Refining a minibinder against a Vibrio JAB domain-containing protein

Our target was a JAB domain-containing protein from Vibrio, with this sequence: MWDVEKVLLAEDGTRVLIEAGVFSKLAHYRQYASDSVESGGIIIGEYRGSDLRIVDVSTPGNKDIQRKCFFGRRDHSHQDFAMDYWKRSSGSQSYIGDWHTHPQHTPQPSGLDIIEWQRVLTGSPMLVVILGIQSDWLALWRANKLVYISL

The starting binder was: MEISRDQNAAFINMLQLFLQFFFDSNGKNGKNSTLWAYLKKLLSDGSSGRISPESLYELFELFREEFE

A model of the two together, with the target as the first chain:
Amino acid sequence: MWDVEKVLLAEDGTRVLIEAGVFSKLAHYRQYASDSVESGGIIIGEYRGSDLRIVDVSTPGNKDIQRKCFFGRRDHSHQDFAMDYWKRSSGSQSYIGDWHTHPQHTPQPSGLDIIEWQRVLTGSPMLVVILGIQSDWLALWRANKLVYISL
Amino acid sequence: MEISRDQNAAFINMLQLFLQFFFDSNGKNGKNSTLWAYLKKLLSDGSSGRISPESLYELFELFREEFE
């Protein structure tokens, strides 16, 4: 599980190191109950050549929109969180991905997830994460396509 | 000061994040600003390393103030 450091391998050979405990702090956002709302945030990390290192995540803020099947990032706390990392790291650590929750045990990206990623994710590879009830789904978004990560 | 390839990627990601928040916070009305035209150019040209991290930080703060 996410309590220990993980090094994951994407289909294109990219290694993704996830520091211990980073995703563990998201456990209580999982949509266990029938009335649970969707949560989400941003992922902070750094590029190490072609590879990624994941160091932190933001969590929902008061102005975010949270519905059972929708999360809208609106609170300035996410951007402040990323800016603090970017400044303190002298530009090496940044926004590097998105996470959100699904009410399924074994999640898959929805058509709306794909459309949103096509709209907003550009340039360098980004990590996209969906937290389910029993398992998680991870991939890289690169050049408008998913590069799958096996867990 | 030269920006490494990895720092340039981080810069592009930060710019992308601010653009996402800018449009989400301002709706359609924000898309026509002079700042929007400048941001689009930076995003298009951002891999060049022509803007220092310090100058970019100041630009992000200016955009944050425009949201308020």

Every structure and outcome here is a model's prediction, and none has been tested in the laboratory.

The first round made Q7→L, A10→Y and F60→E. In the binder's first helix, Q7 had hydrogen-bonded to the backbone of target S90 and A10 had grazed target Y47 and its neighbors; in the third helix, F60 had rested on target M83. We can flag this variant as probably looser than the reference, our best design so far, here the starting one. Y10 spread over target Y47 and G91 to S94, but L7 and E60 held nothing, and binder D6 lost its contacts. Those losses may have outweighed the tyrosine's gains.

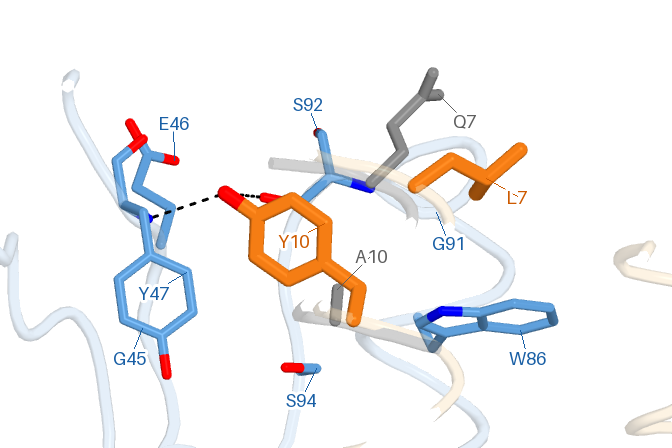
A10→Y and Q7→L near target Y47, G91 and S92, with old side chains gray, new ones orange and target residues blue. Dashes in these pictures mark polar contacts in a single prediction; the text goes by what most predictions agree on, which may be fewer bonds.

Round two brought F18→M, F21→Y and F63→W. F18 had lain against target Q79 and M83, F21 against target H76 and Q79, and F63 had no lasting contact. This variant was predicted to bind more tightly, and became the reference. M18 only brushed target Q79, but the Y21 hydroxyl could now hydrogen-bond to the backbone of target D75, and W63 covered target H76 and Q79. The added bond and the larger ring both plausibly helped.

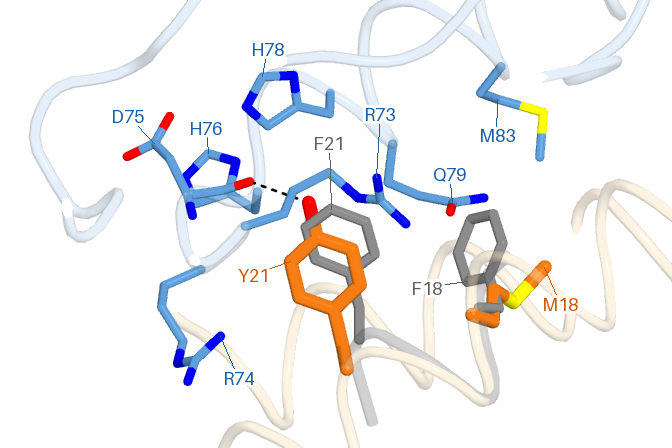
F21→Y and F18→M beside target R74, D75, H76 and Q79.

Next came Q16→K, F60→Y and F67→M. Q16 had hydrogen-bonded to target T122, F60 had covered target Q79, D80 and M83, and F67 had skimmed target H76. Modelled engagement persisted essentially unchanged, so the reference stayed. Y60 added a hydrogen bond to target D80 and M67 settled on target H76, while K16 lost the bond to the backbone of target T122. Gains and losses may have cancelled.

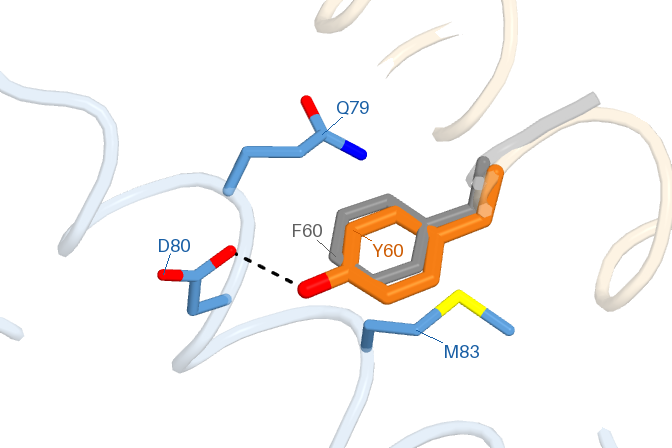
F60→Y with target Q79, D80 and M83.

Round four combined N13→Y, Q16→T, Q20→E and Y21→T along the first helix. N13 had hydrogen-bonded to target Y47 and Y95, Q16 to target T122, Q20 to target R73 and Y95, and Y21 to target D75. The predicted interface was far worse than the reference's. No reliable binding pose emerged, perhaps because four hydrogen-bonding positions were disturbed at once.

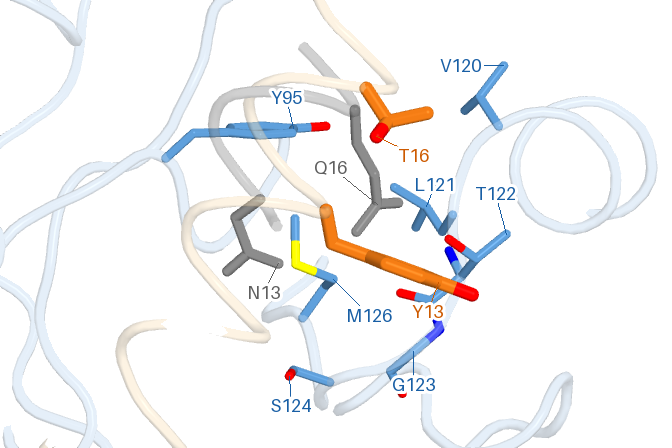
N13→Y and Q16→T laid onto the earlier design's pose, near target Y95, T122 and M126.

Then came A10→W, F11→W and W63→T. A10 and F11 had both leaned on target W86, and W63 on target H76 and Q79. This one was flagged as probably much looser than the reference. The model could not place it with confidence. Two adjacent tryptophans may have crowded target W86, while threonine offered little to replace the ring at 63.

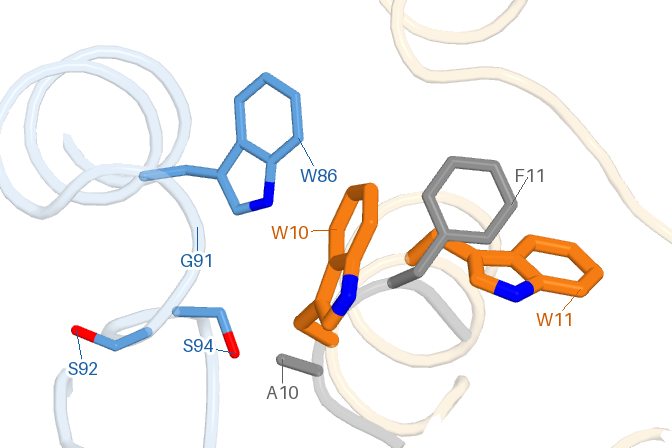
A10→W and F11→W near target W86, G91, S92 and S94.

Round six paired M18→F with D24→M. M18 had scarcely reached target Q79; D24 had formed salt bridges with target R74 and R119, but sat near the like-charged target E116. The pair was predicted to bind just like the reference, and was not kept. F18 regained target Q79 and M83, and M24 lay on target R74. The salt bridges looked dispensable, possibly because removing the acid also relieved repulsion.

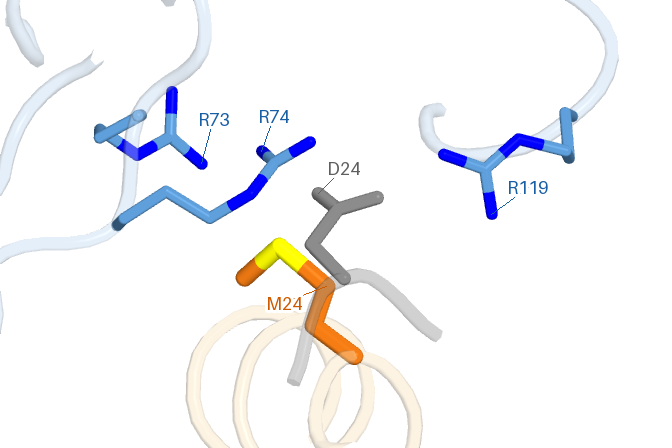
D24→M beside target R73, R74 and R119.

Round seven made A9→H, N13→V, D24→N and L56→I. A9 had touched target Y47, and L56 target M83 and W86; N13 and D24 had the polar contacts we just saw. Computed engagement held steady, and so did the reference. H9 hydrogen-bonded to target S124 and N24 to target R119, while I56 kept target W86. V13 gave up its hydrogen bonds but still fitted against target Y95 and M126, suggesting that a compact side chain could serve there.

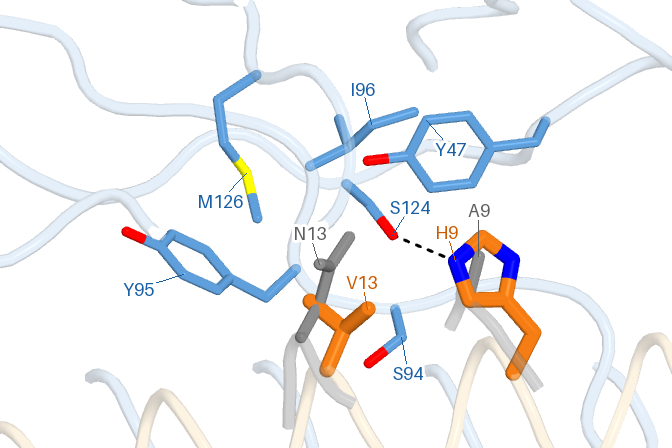
N13→V and A9→H among target Y47, Y95, S124 and M126.

Round eight tried Q16→M, F23→M, Y57→W and R64→F. Q16 had bonded to target T122, F23 had rested on target R119, Y57 on target M83, W86 and K87, and R64 had paired with target D80. The predicted interface was about equal to the reference's, which stood. W57 and F64 lost contact and M23 nearly did, but M16 nestled among target Y95, L121, T122 and M126. That nonpolar packing may have compensated.

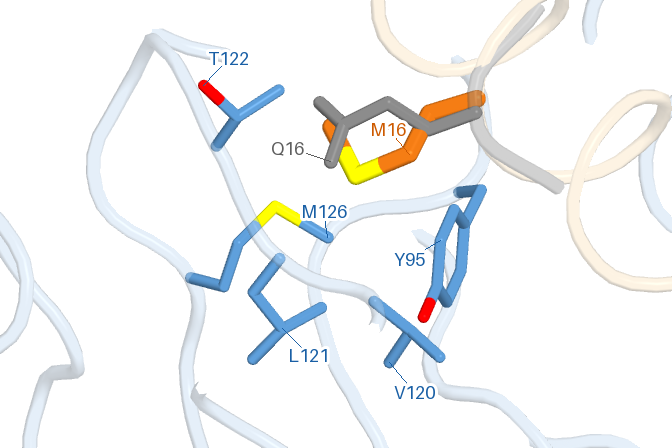
Q16→M with target Y95, L121, T122 and M126.

Round nine made F23→E, L62→I and W63→F. F23 had lain on target R119, L62 had no regular partner, and W63 had covered target H76 and Q79. This variant was probably indistinguishable from the reference, and was set aside. E23 formed a salt bridge with target R119, while neither I62 nor F63 held the target. The new charge pair may have offset the missing tryptophan.

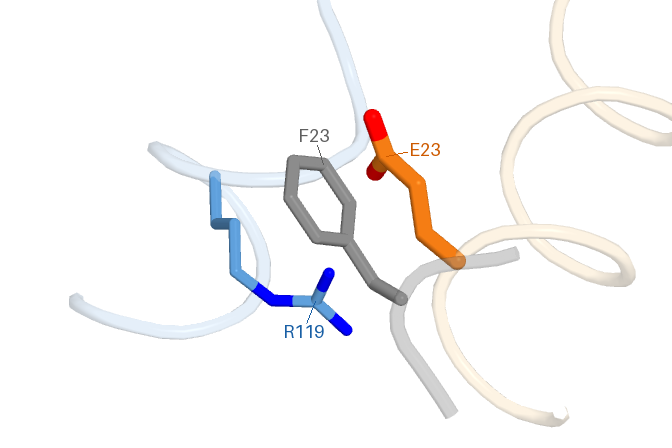
F23→E beside target R119.

Round ten introduced N13→W, D24→E and L56→Y. N13 had sat against target Y47, Y95 and M126, D24 by target R74 and R119, and L56 on target M83 and W86. Binding was predicted to be far looser, and no trustworthy pose was found. Both variants with a large ring at 13 had now lost their pose, whereas valine was tolerated. That suggested limited room, though other substitutions accompanied each.

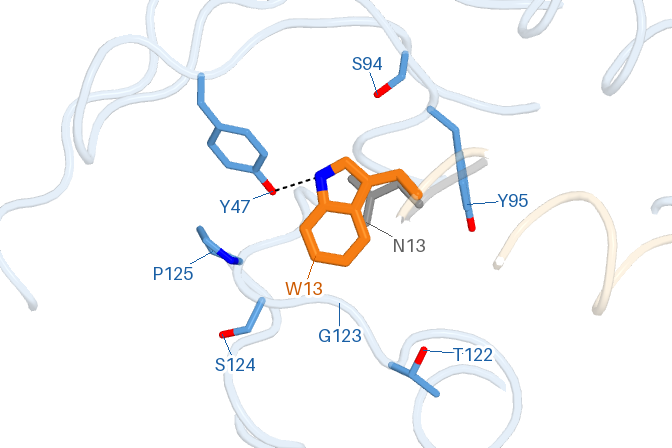
N13→W near target Y47, Y95 and S124.

Next were F11→M, L17→M and R64→L. F11 had touched target W86, L17 target I42, Q79 and Y95, and R64 target D80. Modelled engagement was much the same, leaving the reference in place. M11 kept target W86, M17 exchanged target I42 for A82, and L64 traded its salt bridge for target M83 and W86. Similar nonpolar side chains seemed able to stand in at 11 and 17.

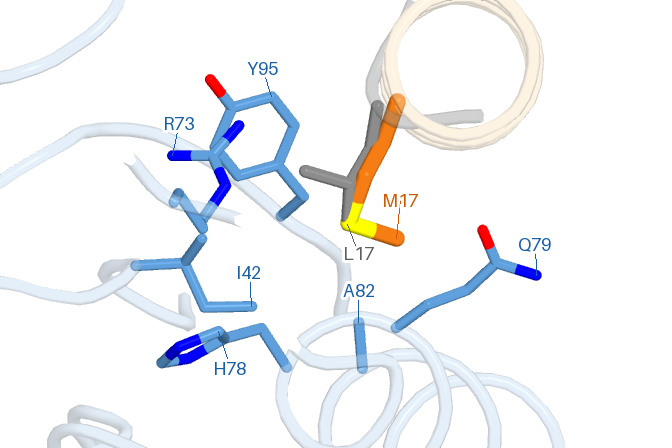
L17→M among target I42, Q79, A82 and Y95.

Round twelve made D6→W, Q7→N, M14→Y and Q20→W. D6 had contacted target Y47 and G49, and Q7 had grazed target S90 and its surroundings. M14 had sat among target A82, M83, W86 and S94, and Q20 had bonded to target R73 and Y95. The computed interface was far poorer than the reference's, with no dependable pose. Three new rings may have overfilled the contact face, and tryptophan could hardly reproduce the bonds of Q20.

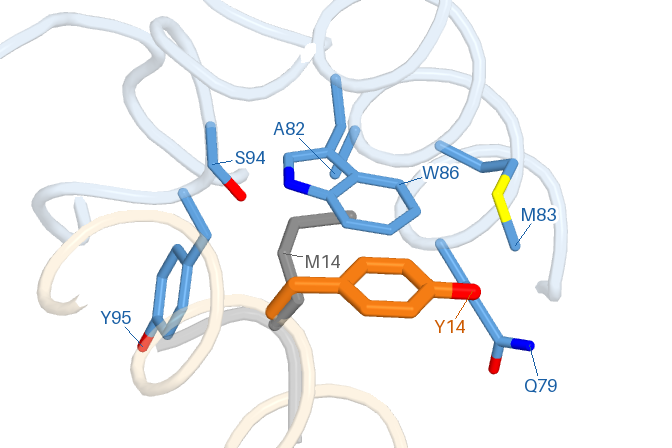
M14→Y near target A82, M83, W86 and S94.

Round thirteen combined F23→E, D24→A and L56→H. F23 had rested on target R119, D24 had lain between the target's arginines and E116, and L56 had met target M83 and W86. We can flag this variant as probably tighter, and it became the reference. E23 hardly reached target R119, A24 touched target R74, and H56 stayed on target W86. Relief of repulsion from target E116 might have contributed, but earlier neutral residues at 24 had brought no gain, so the contacts left this result largely unexplained.

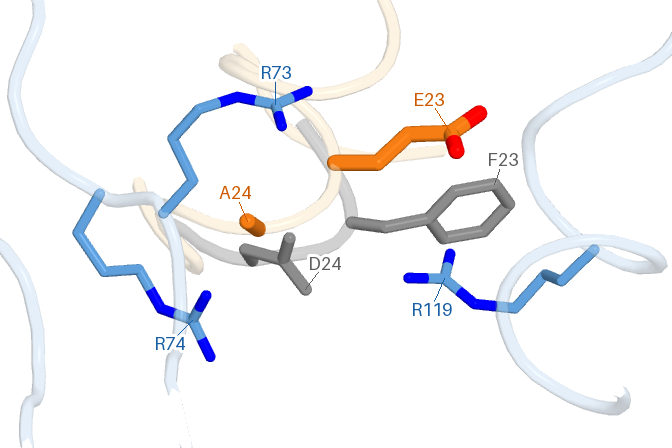
D24→A and F23→E by target R73, R74 and R119.

From there came M14→F, E23→M, H56→Y and L59→E. M14 had contacted target A82, M83, W86 and S94, E23 had brushed target R119, and H56 and L59 had both lain on target W86. This variant was expected to bind more loosely than the reference. M23 found target V120, but F14 kept only target A82 and M83, and Y56 and E59 came away. Uncovering target W86 at three positions was a plausible cost.

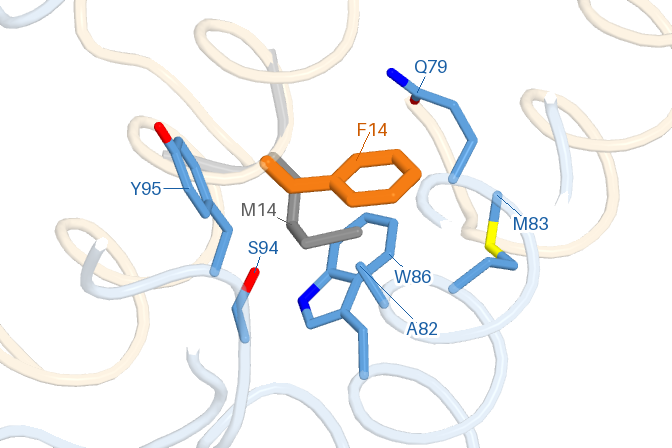
M14→F with target A82, M83, W86 and S94.

Round fifteen tried A10→S, L17→M, F60→W and W63→R. A10 had skimmed target S92 and its neighbors, and L17 had touched target I42, Q79 and Y95. F60 had rested on target M83 and K87, while W63 had spanned target H76, Q79, D80 and M83. Predicted engagement waned. S10 gained hydrogen bonds and M17 kept the leucine's packing, but W60 shifted toward target W86 and S90, and R63 held nothing. The third helix had probably lost useful coverage of the target's helix.

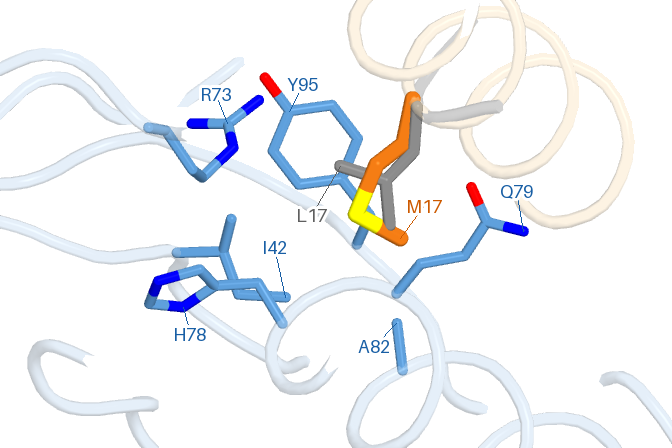
L17→M beside target I42, Q79 and Y95.

Round sixteen made M14→N, L43→I, Y57→L and F67→M. M14 had occupied its site by target M83 and W86, L43 and Y57 had no consistent partners, and F67 had touched target H76. The predicted interface was better, making this the reference. N14 met target S94 and hydrogen-bonded to the backbone of target Y95, and L57 reached target M83, W86 and K87. I43, in the second helix, grazed target T122, and M67 kept target H76. A small polar residue may have suited the exposed backbone near 14, with leucine supplying nonpolar cover.

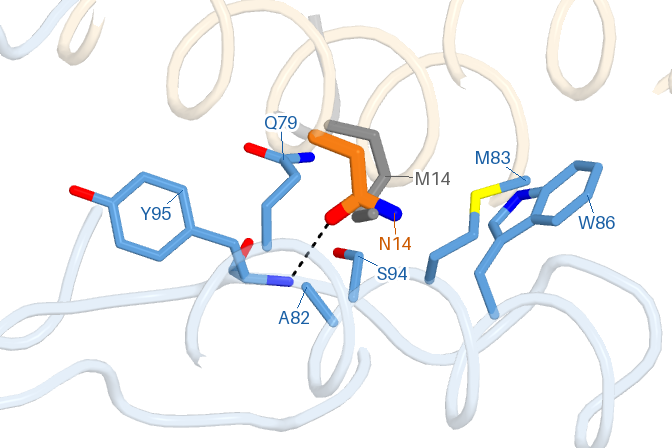
M14→N near target Q79, S94 and Y95.

Round seventeen brought D6→Q, A9→K and F11→M. D6 and A9 had both touched target Y47, D6 had also bonded to the backbone of target G49, and F11 had lost contact. This variant was flagged as probably tighter, and all three were carried forward. Q6 and K9 lay against target Y47, without the bond to G49, and M11 reached target W86. Restored packing may have helped, though F11→M had earlier been part of a neutral round.

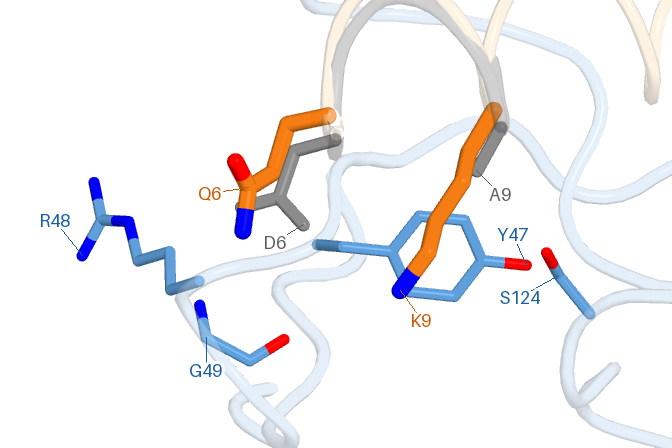
D6→Q and A9→K beside target Y47, R48 and G49.

Round eighteen paired Y21→H with F60→Y. Y21 had touched target R74 and D75, bonding to the R74 backbone, and F60 had covered target Q79 and M83. The pair was predicted to bind more tightly, and became the reference. H21 merely rested on target R74, while Y60 added a hydrogen bond to target D80. That bond was an appealing explanation, but it had also appeared in round three without a net gain, so context or H21 may have mattered.

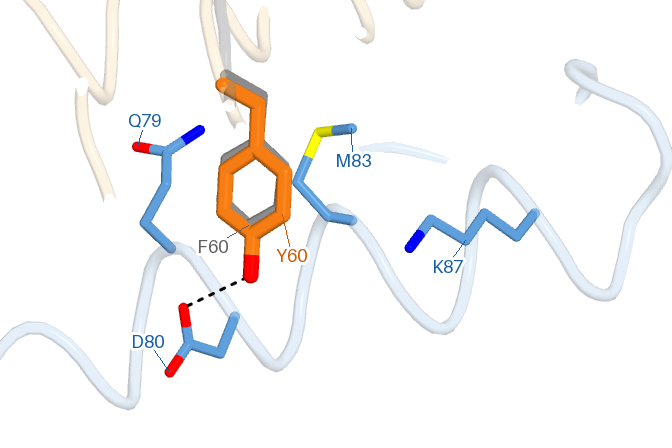
F60→Y with target Q79, D80, M83 and K87.

Round nineteen made L17→T, H56→F and L57→D. L17 had fitted against target I42, Q79 and Y95, H56 had lain on target M83 and W86, and L57 had only brushed target M83 and K87. Modelled engagement fell sharply. T17 hydrogen-bonded to target Q79 but no longer reached I42, F56 kept the histidine's partners, and D57 paired with target K87. Binder N14, M18 and Y60 all lost contacts with target Q79. New polar bonds apparently could not make up for the lost packing.

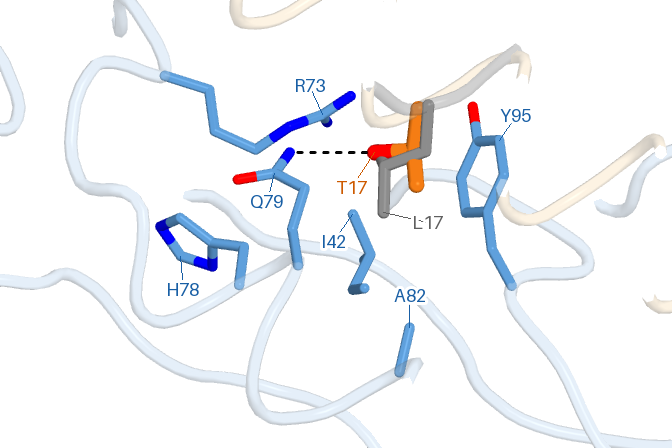
L17→T among target I42, Q79 and Y95.

The best design overall was therefore the one from round eighteen, with a confidently modelled interface and far better predicted binding than the start: MEISRQQNKAMINNLQLMLQHFEASNGKNGKNSTLWAYLKKLISDGSSGRISPESHLELYELWREEME

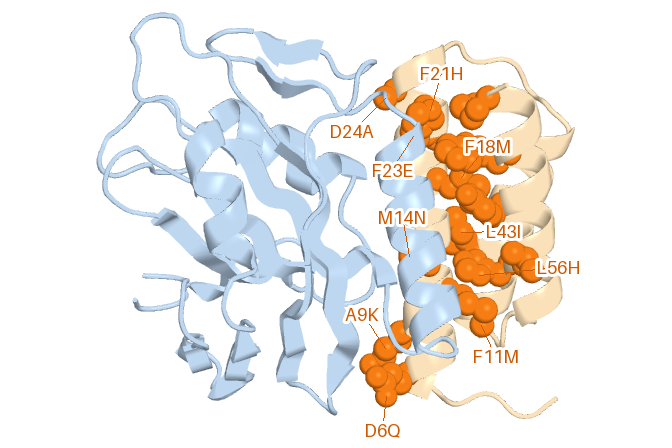
The final complex, with the target pale blue, the binder pale orange and side chains that differ from the start as orange spheres.

So what did this target want? Because substitutions always came in groups, the lessons are inferences. Along the binder's first helix, the predictions favored compact hydrogen-bonding residues at 13 and 14, facing the target strand around Y95. They favored leucine at 17, reaching target I42, and glutamine at 20, bonding to target R73 and Y95. At the edges, residues 6 and 9 lay on target Y47, methionine at 11 on target W86, and histidine at 21 and alanine at 24 on target R74, with no need for an acid at 24.

On the third helix, the predictions favored covering the target's helix from H76 to W86, with histidine at 56, tyrosine at 60, tryptophan at 63 and methionine at 67. Arginine at 64 paired with target D80 but seemed replaceable. The things to avoid were large rings at 10, 13, 14 and 20, tyrosine or phenylalanine at 56, a short polar residue at 17, and charges in place of the packing side chains at 59, 60 and 63.